Designing a minibinder against a bacterial methyl-accepting chemotaxis protein

A phenylalanine, set beside a proline in a helix, marks the middle of this binding site. The target is a bacterial methyl-accepting chemotaxis protein of the hemerythrin family, and the binder is a 77-residue helical miniprotein. Every structure and binding effect described here is computed rather than measured.

Target sequence: MEKLDKIEWDEKLSVDIPEIDELQKKMFALLNVLIDLKLKNKDAKECSNMVAEINEYSRYFFSKEEEYLRKAGYPEIDTHAKEHRKFIKNTISLRRQVTEDKDNLNYEVIRQMRNWLVDHIITSDLMYVPFLRTTAYLKDLKK

Starting binder: SIMDDIRAVIVYYVRKGIPGGLKAFRAFRSGREDELIAILKDIADNIQPTDAALAAASDDDESDESYEELWERLLNQ

Modelled complex:
Amino acid sequence: MEKLDKIEWDEKLSVDIPEIDELQKKMFALLNVLIDLKLKNKDAKECSNMVAEINEYSRYFFSKEEEYLRKAGYPEIDTHAKEHRKFIKNTISLRRQVTEDKDNLNYEVIRQMRNWLVDHIITSDLMYVPFLRTTAYLKDLKK
Amino acid sequence: SIMDDIRAVIVYYVRKGIPGGLKAFRAFRSGREDELIAILKDIADNIQPTDAALAAASDDDESDESYEELWERLLNQ
């Protein structure tokens, strides 16, 4: 039996873009709700609805992040967006599976979602932050 | 700092073999700020995300060198 610790947003995850930082915090909050529903052994409808909410919010979050990256000309945007689409595809599949049987939502699946989000932010976000700030700087010099 | 950000961008361009990266590095090292800005803008205007993805794919993950380590190596050449 492995208990899942809740995920807390940490300043080390900040990308210095307040809109993106807030979106990250909300993603962690939604995932923590999913952990709580599993701990309380909630039914398939409640669990699948929460997975659906995570899916909707992640699409919104990723779309906003990709918008910033495209405006900055981030060279790895297509690779980055492919990772986003894989996560979305997996959450769609998970929602259907949980609807059929709530036991398809288990601690290992939730751990994999949590680990993916944390690793994605740490590795991918460190890559793009200098590009975003440099691009903004160069644009300000023209004015 | 913005200079740290610019350094990281230059390191990325050099590591991925993006045309103009070494030119940007030399301008940065020499303190020629106006030249550096022009080079960085030119790289950004001419690079396409798809082109950079293709260059990254040919690089095939053989480098474990961090961006900080690459920067120090360039300074010692």
């Amino acid at each position: 039996m492995e208990k899942l610790d809740k995920i807390e947003w940490d300043e080390k995850l900040s990308v210095d873009i307040p809109e993106i930082d807030e979106l990250q915090k909300k993603m962690f909050a939604l995932l923590n709700v999913l952990i709580d529903l599993k701990l309380k052994n909630k039914d398939a409808k409640e669990c699948s609805n929460m997975v659906a909410e995570i899916n909707e919010y992640s699409r919104y979050f990723f779309s906003k992040e990709e918008e910033y990256l495209r405006k900055a000309g981030y060279p790895e945007i297509d690779t980055h967006a492919k990772e986003h689409r894989k996560f979305i595809k997996n959450t769609i599949s998970l929602r259907r599976q949980v609807t059929e049987d709530k036991d398809n939502l288990n601690y290992e699946v939730i751990r994999q979602m949590r680990n993916w989000l944390v690793d994605h932010i740490i590795t991918s976000d460190l890559m793009y932050v200098p590009f975003l700030r440099t691009t903004a700087y160069l644009k300000d010099l023209k004015k | 700092s913005i200079m740290d950000d610019i350094r990281a961008v230059i390191v990325y361009y050099v590591r991925k073999g993006i045309p103009g990266g070494l030119k940007a590095f030399r301008a940065f090292r020499s303190g020629r700020e106006d030249e550096l800005i022009a080079i960085l803008k030119d790289i950004a205007d001419n690079i396409q995300p798809t082109d950079a993805a293709l260059a990254a794919a040919s690089d095939d993950d053989e480098s474990d060198e961090s961006y900080e380590e690459l920067w120090e190596r360039l300074l010692n050449q």

That phenylalanine is the target's Phe131. At the start, binder helix 1 lies across it and its neighbors Pro130, Arg133 and Tyr137, while helix 3 meets the target's Leu138, Leu141 and Lys142. Both helices also reach the target loop around Pro75. Each variant is made from, and compared with, the best design so far, called the parent.

1. Problem: What do D5S in helix 1 and T50K in helix 3 do? Solution: They are predicted to weaken binding greatly. The parent's Asp5 rests on target Pro130 and forms a salt bridge with Arg133, whereas Thr50 only grazes target Asp78. The variant cannot be placed reliably, plausibly because neutral serine gives up the charge pair.

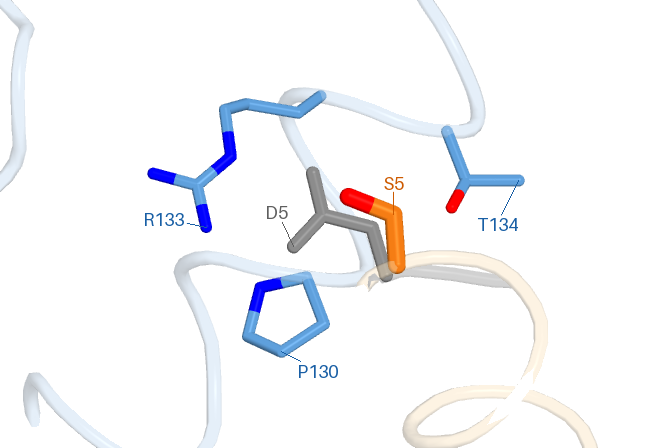
D5S on the parent's pose, with the old side chain gray, the new one orange, and target Pro130, Arg133 and Thr134 blue. Only one of the repeated predictions is pictured each time, with dashes for its possible hydrogen bonds; the text counts only contacts that most of the models share.

2. Problem: How do A52V in helix 3 and Y67M in helix 4 fare? Solution: The pair is computed to be favorable and is carried forward. Valine keeps alanine's contact with target Pro75 and may cover the ring better. Binder position 67 has no lasting contact before or after, but the pose shifts, so neither mutation can take sole credit.

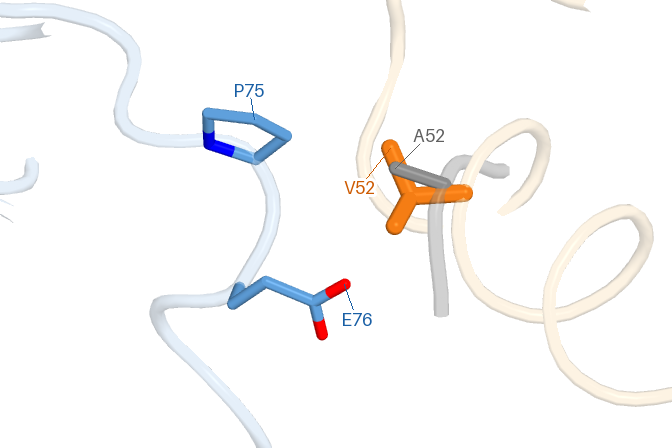
A52V beside target Pro75 and Glu76.

3. Problem: What follows from D5V and V9I, both in helix 1? Solution: Predicted affinity is far lower, with no dependable binding geometry. Valine at position 5 cannot pair with target Arg133. Isoleucine may also crowd the spot where the parent's Val9 meets target Pro130 and Phe131.

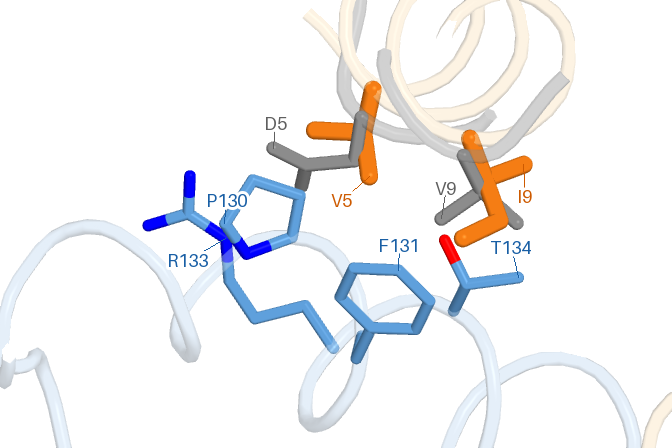
D5V and V9I on the parent's pose, near target Pro130, Phe131 and Arg133.

4. Problem: What if D5V comes with Y12M, also in helix 1? Solution: The calculation strongly disfavors this variant and leaves its placement uncertain. Besides removing aspartate's charge, it replaces binder Tyr12, which lies against target Pro75, Glu76 and Phe131 and hydrogen bonds to Glu76. The two effects cannot be separated here.

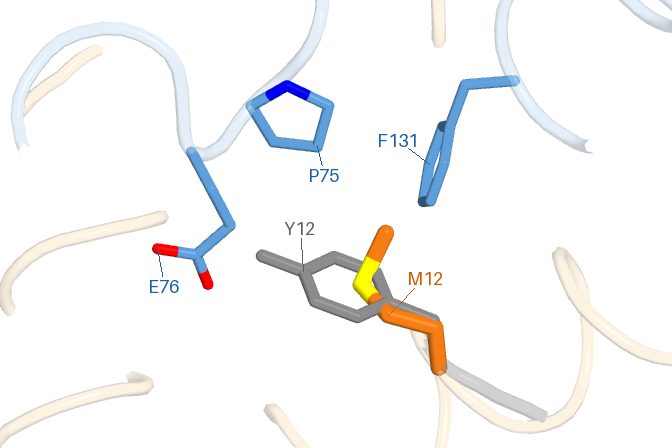
Y12M on the parent's pose, near target Pro75, Glu76 and Phe131.

5. Problem: How do V9E and Y12F compare with the parent? Solution: They come out far behind in the prediction, and no clear pose emerges. Glutamate puts a charge where valine met the target's nonpolar Pro130 and Phe131, which is probably costly. Phenylalanine also lacks the hydroxyl that bonded to target Glu76.

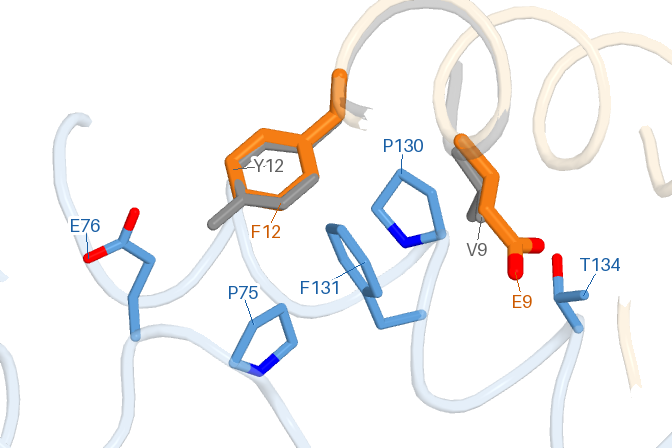
V9E and Y12F on the parent's pose, near target Glu76, Pro130 and Phe131.

6. Problem: What happens with the helix 1 neighbors A8I and V9S? Solution: The pair is computed to be highly unfavorable. Both original residues touch target Pro130, and Val9 also reaches Phe131. The variant's contacts are uncertain, but small, polar serine seems a poor match for those rings, and isoleucine could add difficulties of its own.

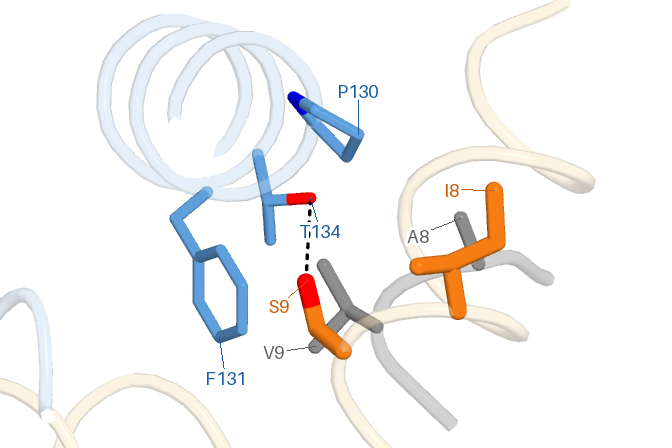
A8I and V9S with target Pro130, Phe131 and Thr134.

7. Problem: What is the effect of D5E with E33L in helix 3? Solution: Predicted affinity drops sharply, and the binder finds no convincing position. The parent's Glu33 only brushes target Tyr137, so suspicion falls on position 5. Glutamate keeps the charge but is one carbon longer, suggesting that the fit against target Pro130 and Arg133 depends on length too.

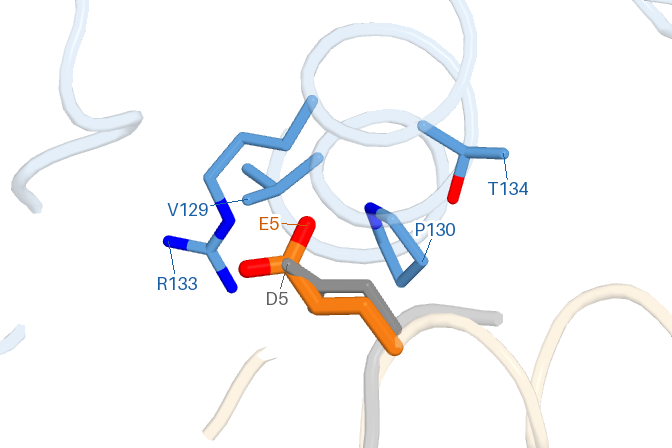
D5E on the parent's pose, near target Pro130, Arg133 and Thr134.

8. Problem: How do the aromatic swaps Y12F and Y13W in helix 1 perform? Solution: They are predicted to weaken binding. Binder Phe12 keeps tyrosine's packing but loses the hydrogen bond to target Glu76, and Trp13 only skims target Phe131, where Tyr13 sat snugly. A new contact between binder Leu40 and target Leu138 apparently does not compensate.

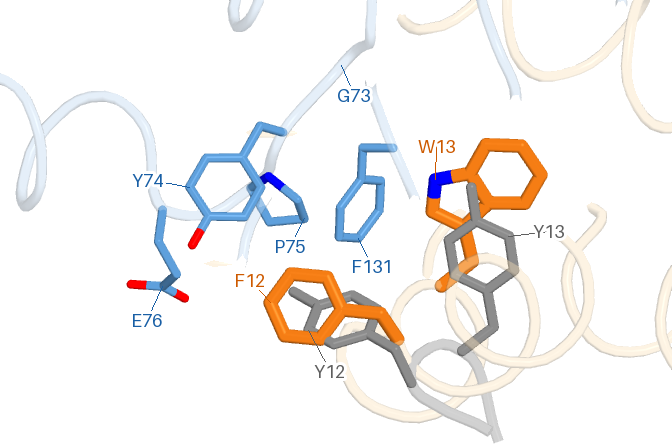
Y12F and Y13W with target Pro75, Glu76 and Phe131.

9. Problem: What does Y12M do alongside K41Q in helix 3? Solution: This variant comes out ahead in the prediction and becomes the parent. Flexible Met12 keeps target Pro75 and trades Glu76 and Phe131 for Tyr74 and Met127. Gln41 still lies against target Leu138 and Lys142, adds a hydrogen bond to the Leu138 backbone, and may ease repulsion from Lys142. Binder Tyr13 and Lys16 now reach Pro75, and Arg15 pairs with Glu76, while Ile6 leaves target Tyr137 and Val9 leaves Pro130. Either mutation could drive the gain, but D5V now looks the likelier culprit in variant 4.

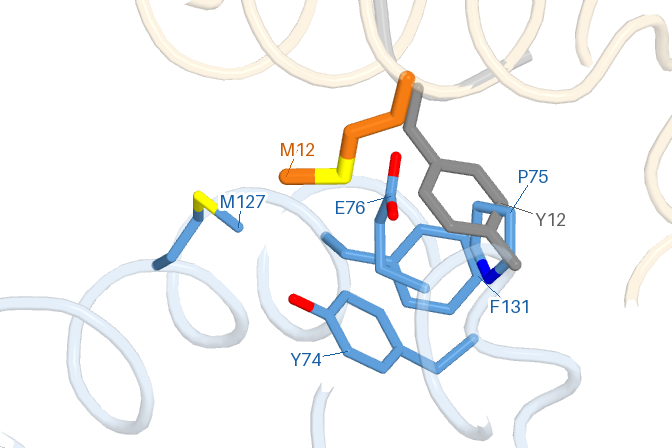
Y12M near target Tyr74, Pro75 and Met127, with the old binder laid onto the new pose.

10. Problem: What comes of A8R in helix 1 and D45L in helix 3? Solution: Predicted affinity is essentially unchanged, and the parent stays. Binder Arg8 settles against target Pro130, which alanine hardly reached, while Leu45 gives up aspartate's salt bridge with target Lys142. The effects may cancel, or both may be small.

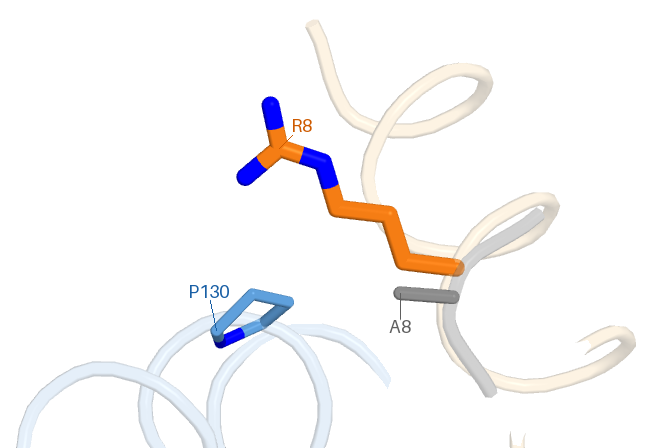
A8R beside target Pro130.

11. Problem: What about M12Y with K16I, both in helix 1? Solution: The calculation disfavors them. Tyr12 recovers its earlier contacts, including the hydrogen bond to target Glu76, but Ile16 loses lysine's hold on Pro75 and Glu76. Binder Tyr13, Arg15 and Ala56 also part from target Pro75, Glu76 and Asp78, respectively. A long, positive side chain probably suits this acidic loop better than isoleucine does.

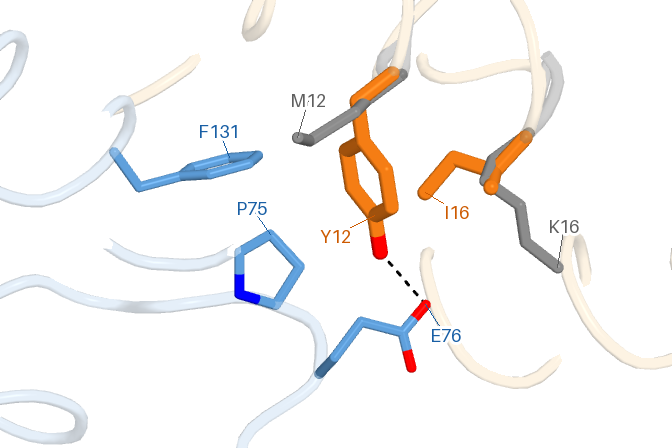
M12Y and K16I near target Pro75, Glu76 and Phe131, with the old binder laid onto the new pose.

12. Problem: How do L22P in helix 2 and D45E fare? Solution: They come out level in the prediction and are not kept. Binder position 22 makes no regular target contact either way, and Glu45 preserves the salt bridge with target Lys142, which seems to accept either acid. The pose shifts, and binder Met12 loses target Met127.

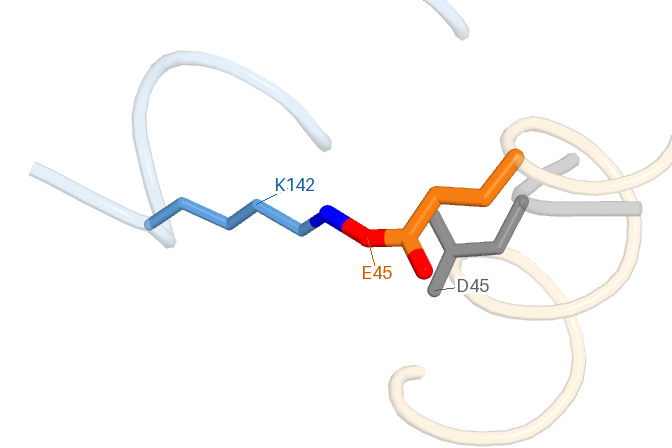
D45E beside target Lys142.

13. Problem: What do A8F in helix 1 and D51L in helix 3 do? Solution: They are predicted to strengthen binding, and this variant becomes the parent. Phe8 covers target Met127 and Pro130, where alanine made only glancing contact with the proline. Leu51 meets target Gly73 and Pro75, whereas aspartate had no consistent partner. Added nonpolar packing at either position or both is a likely reason. Binder Ile6 also regains target Tyr137, Ile47 meets Gly73, and Gln48 hydrogen bonds to the target's Arg70 backbone. In exchange, binder Met12 leaves Met127, and Arg15 and Lys16 leave Glu76.

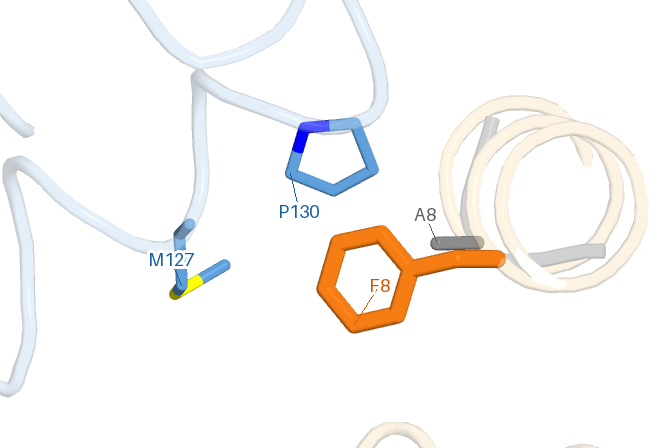
A8F with target Met127 and Pro130.

14. Problem: What results from I47G and Q48A in helix 3? Solution: Predicted affinity is lower. The shortened residues lose both the packing against target Gly73 and the hydrogen bond to the Arg70 backbone, and glycine may loosen the helix. Binder Leu51 also slips off target Pro75, although Arg15 and Lys16 return to Glu76.

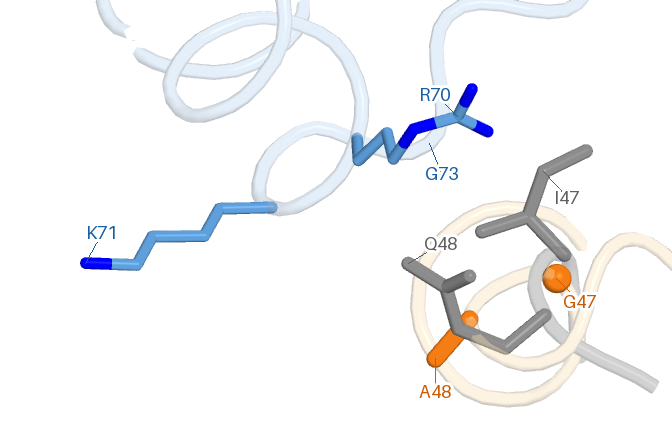
I47G and Q48A with target Arg70, Lys71 and Gly73.

15. Problem: How does helix 1 respond to I6E and V9L? Solution: The variant falls far behind in the prediction and has no trustworthy pose. Glutamate replaces a nonpolar side chain that lay against target Tyr137. Leucine may fit poorly where the parent's smaller Val9 meets target Phe131 and Thr134.

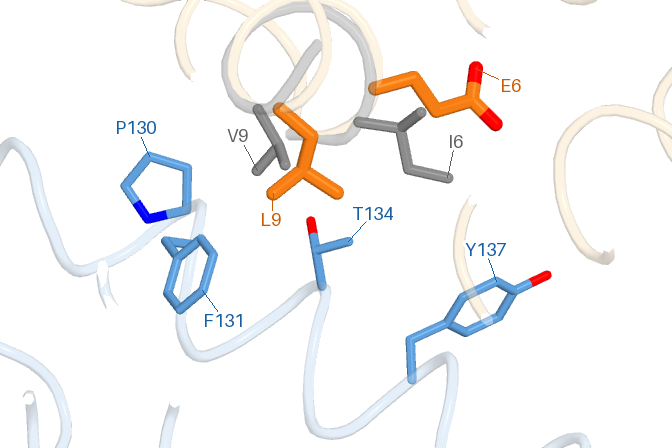
I6E and V9L on the parent's pose, near target Phe131, Thr134 and Tyr137.

16. Problem: What is the effect of V9W and R15Y in helix 1? Solution: They are computed to be strongly unfavorable. Trp9 still touches target Phe131 but loses valine's contact with Thr134. Tyr15 just grazes target Glu76, replacing an arginine with no stable partner in this parent. These modest contact changes hardly explain so large a drop, though tryptophan's bulk may disturb the seating of the helix.

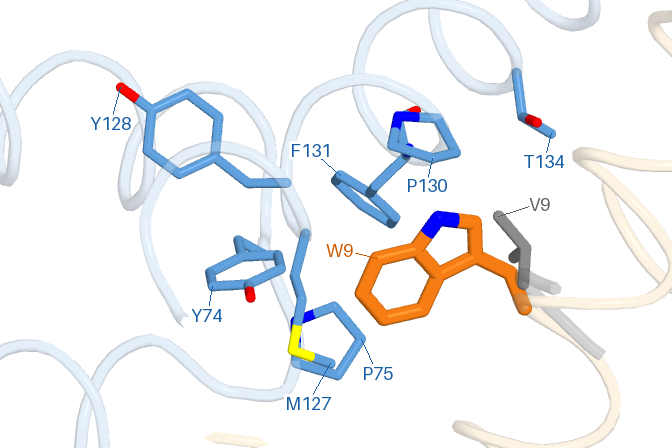
V9W among target Pro130, Phe131 and Thr134.

17. Problem: What happens with Q41Y and the loop mutation D59W? Solution: The calculation shows no clear preference, so the parent stays. Tyr41 reproduces glutamine's packing against target Leu138 and Lys142 and its backbone hydrogen bond, while position 59 remains off the interface. Binder Asp45 loses its salt bridge and Asp61 approaches the target's like-charged Glu76, at no evident net cost.

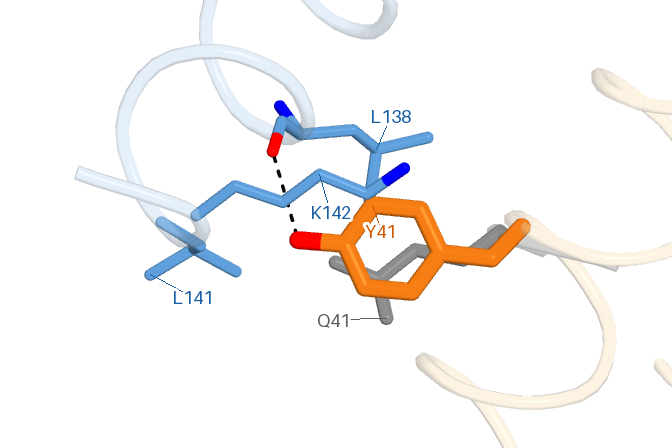
Q41Y with target Leu138, Leu141 and Lys142.

18. Problem: How do D5Y and R15Y fare together? Solution: They are predicted to weaken binding severely, leaving the arrangement of the complex unresolved. Since the parent's Arg15 has no steady partner, the likelier cause is bulky, neutral tyrosine replacing the aspartate that pairs with target Arg133.

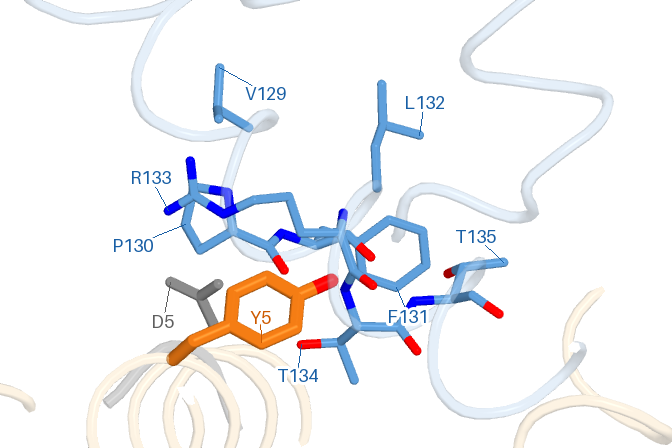
D5Y on the parent's pose, near target Pro130, Arg133 and Thr134.

19. Problem: What do R26E in helix 2 and Q41F do? Solution: Predicted affinity is about the same, and the parent is retained. Binder position 26 stays clear of the interface. Phe41 loses the backbone hydrogen bond but adds target Leu141 to its contacts with Leu138 and Lys142, perhaps an even trade.

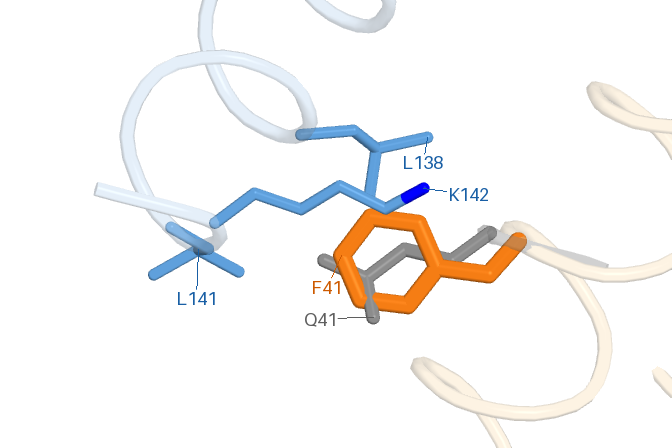
Q41F with target Leu138, Leu141 and Lys142.

The best design is variant 13, which carries A8F, Y12M, K41Q, D51L, A52V and Y67M. It comes out far ahead of the start in the prediction, and its interface is modelled with confidence.

Final binder: SIMDDIRFVIVMYVRKGIPGGLKAFRAFRSGREDELIAILQDIADNIQPTLVALAAASDDDESDESMEELWERLLNQ

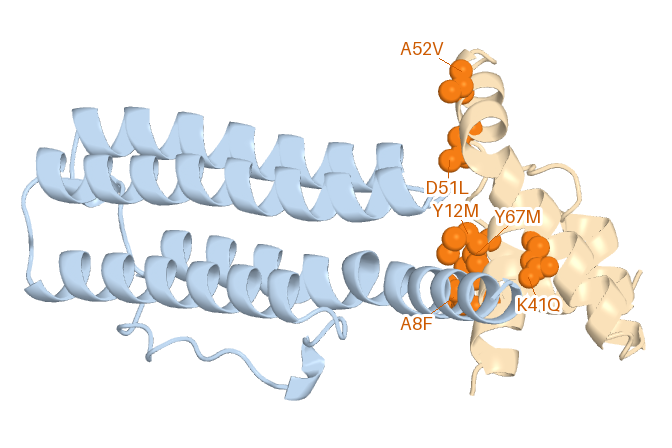
The final complex, with the target pale blue, the binder pale orange, and side chains that differ from the start as orange spheres.

The predictions favor a binder whose helix 1 places a short acid, Asp5, against target Arg133 and a compact nonpolar residue, Val9, against target Phe131 and Thr134. Every variant that changes either falls far behind, even with conservative replacements, although each carries two mutations. Around this core, the favored binder sets Ile2 and Ile6 on target Tyr137, Phe8 on Met127 and Pro130, and Tyr13 on Pro75 and Phe131.

At the target's Gly73 to Pro75 loop, the calculation favors broad packing from binder Met12, Lys16, Ile47 and Leu51, with Gln48 bonding to the nearby backbone. Near target Leu138 and Lys142, where binder Ile37 and Leu40 supply nonpolar contact, there is more freedom. Uncharged glutamine, tyrosine and phenylalanine perform similarly at binder position 41, and the salt bridge from position 45 appears optional. The predictions argue against replacing binder Asp5 or Val9 and, less cleanly, against a charge at position 6, tryptophan at 13, isoleucine at 16, or trimming the side chains at 47 and 48.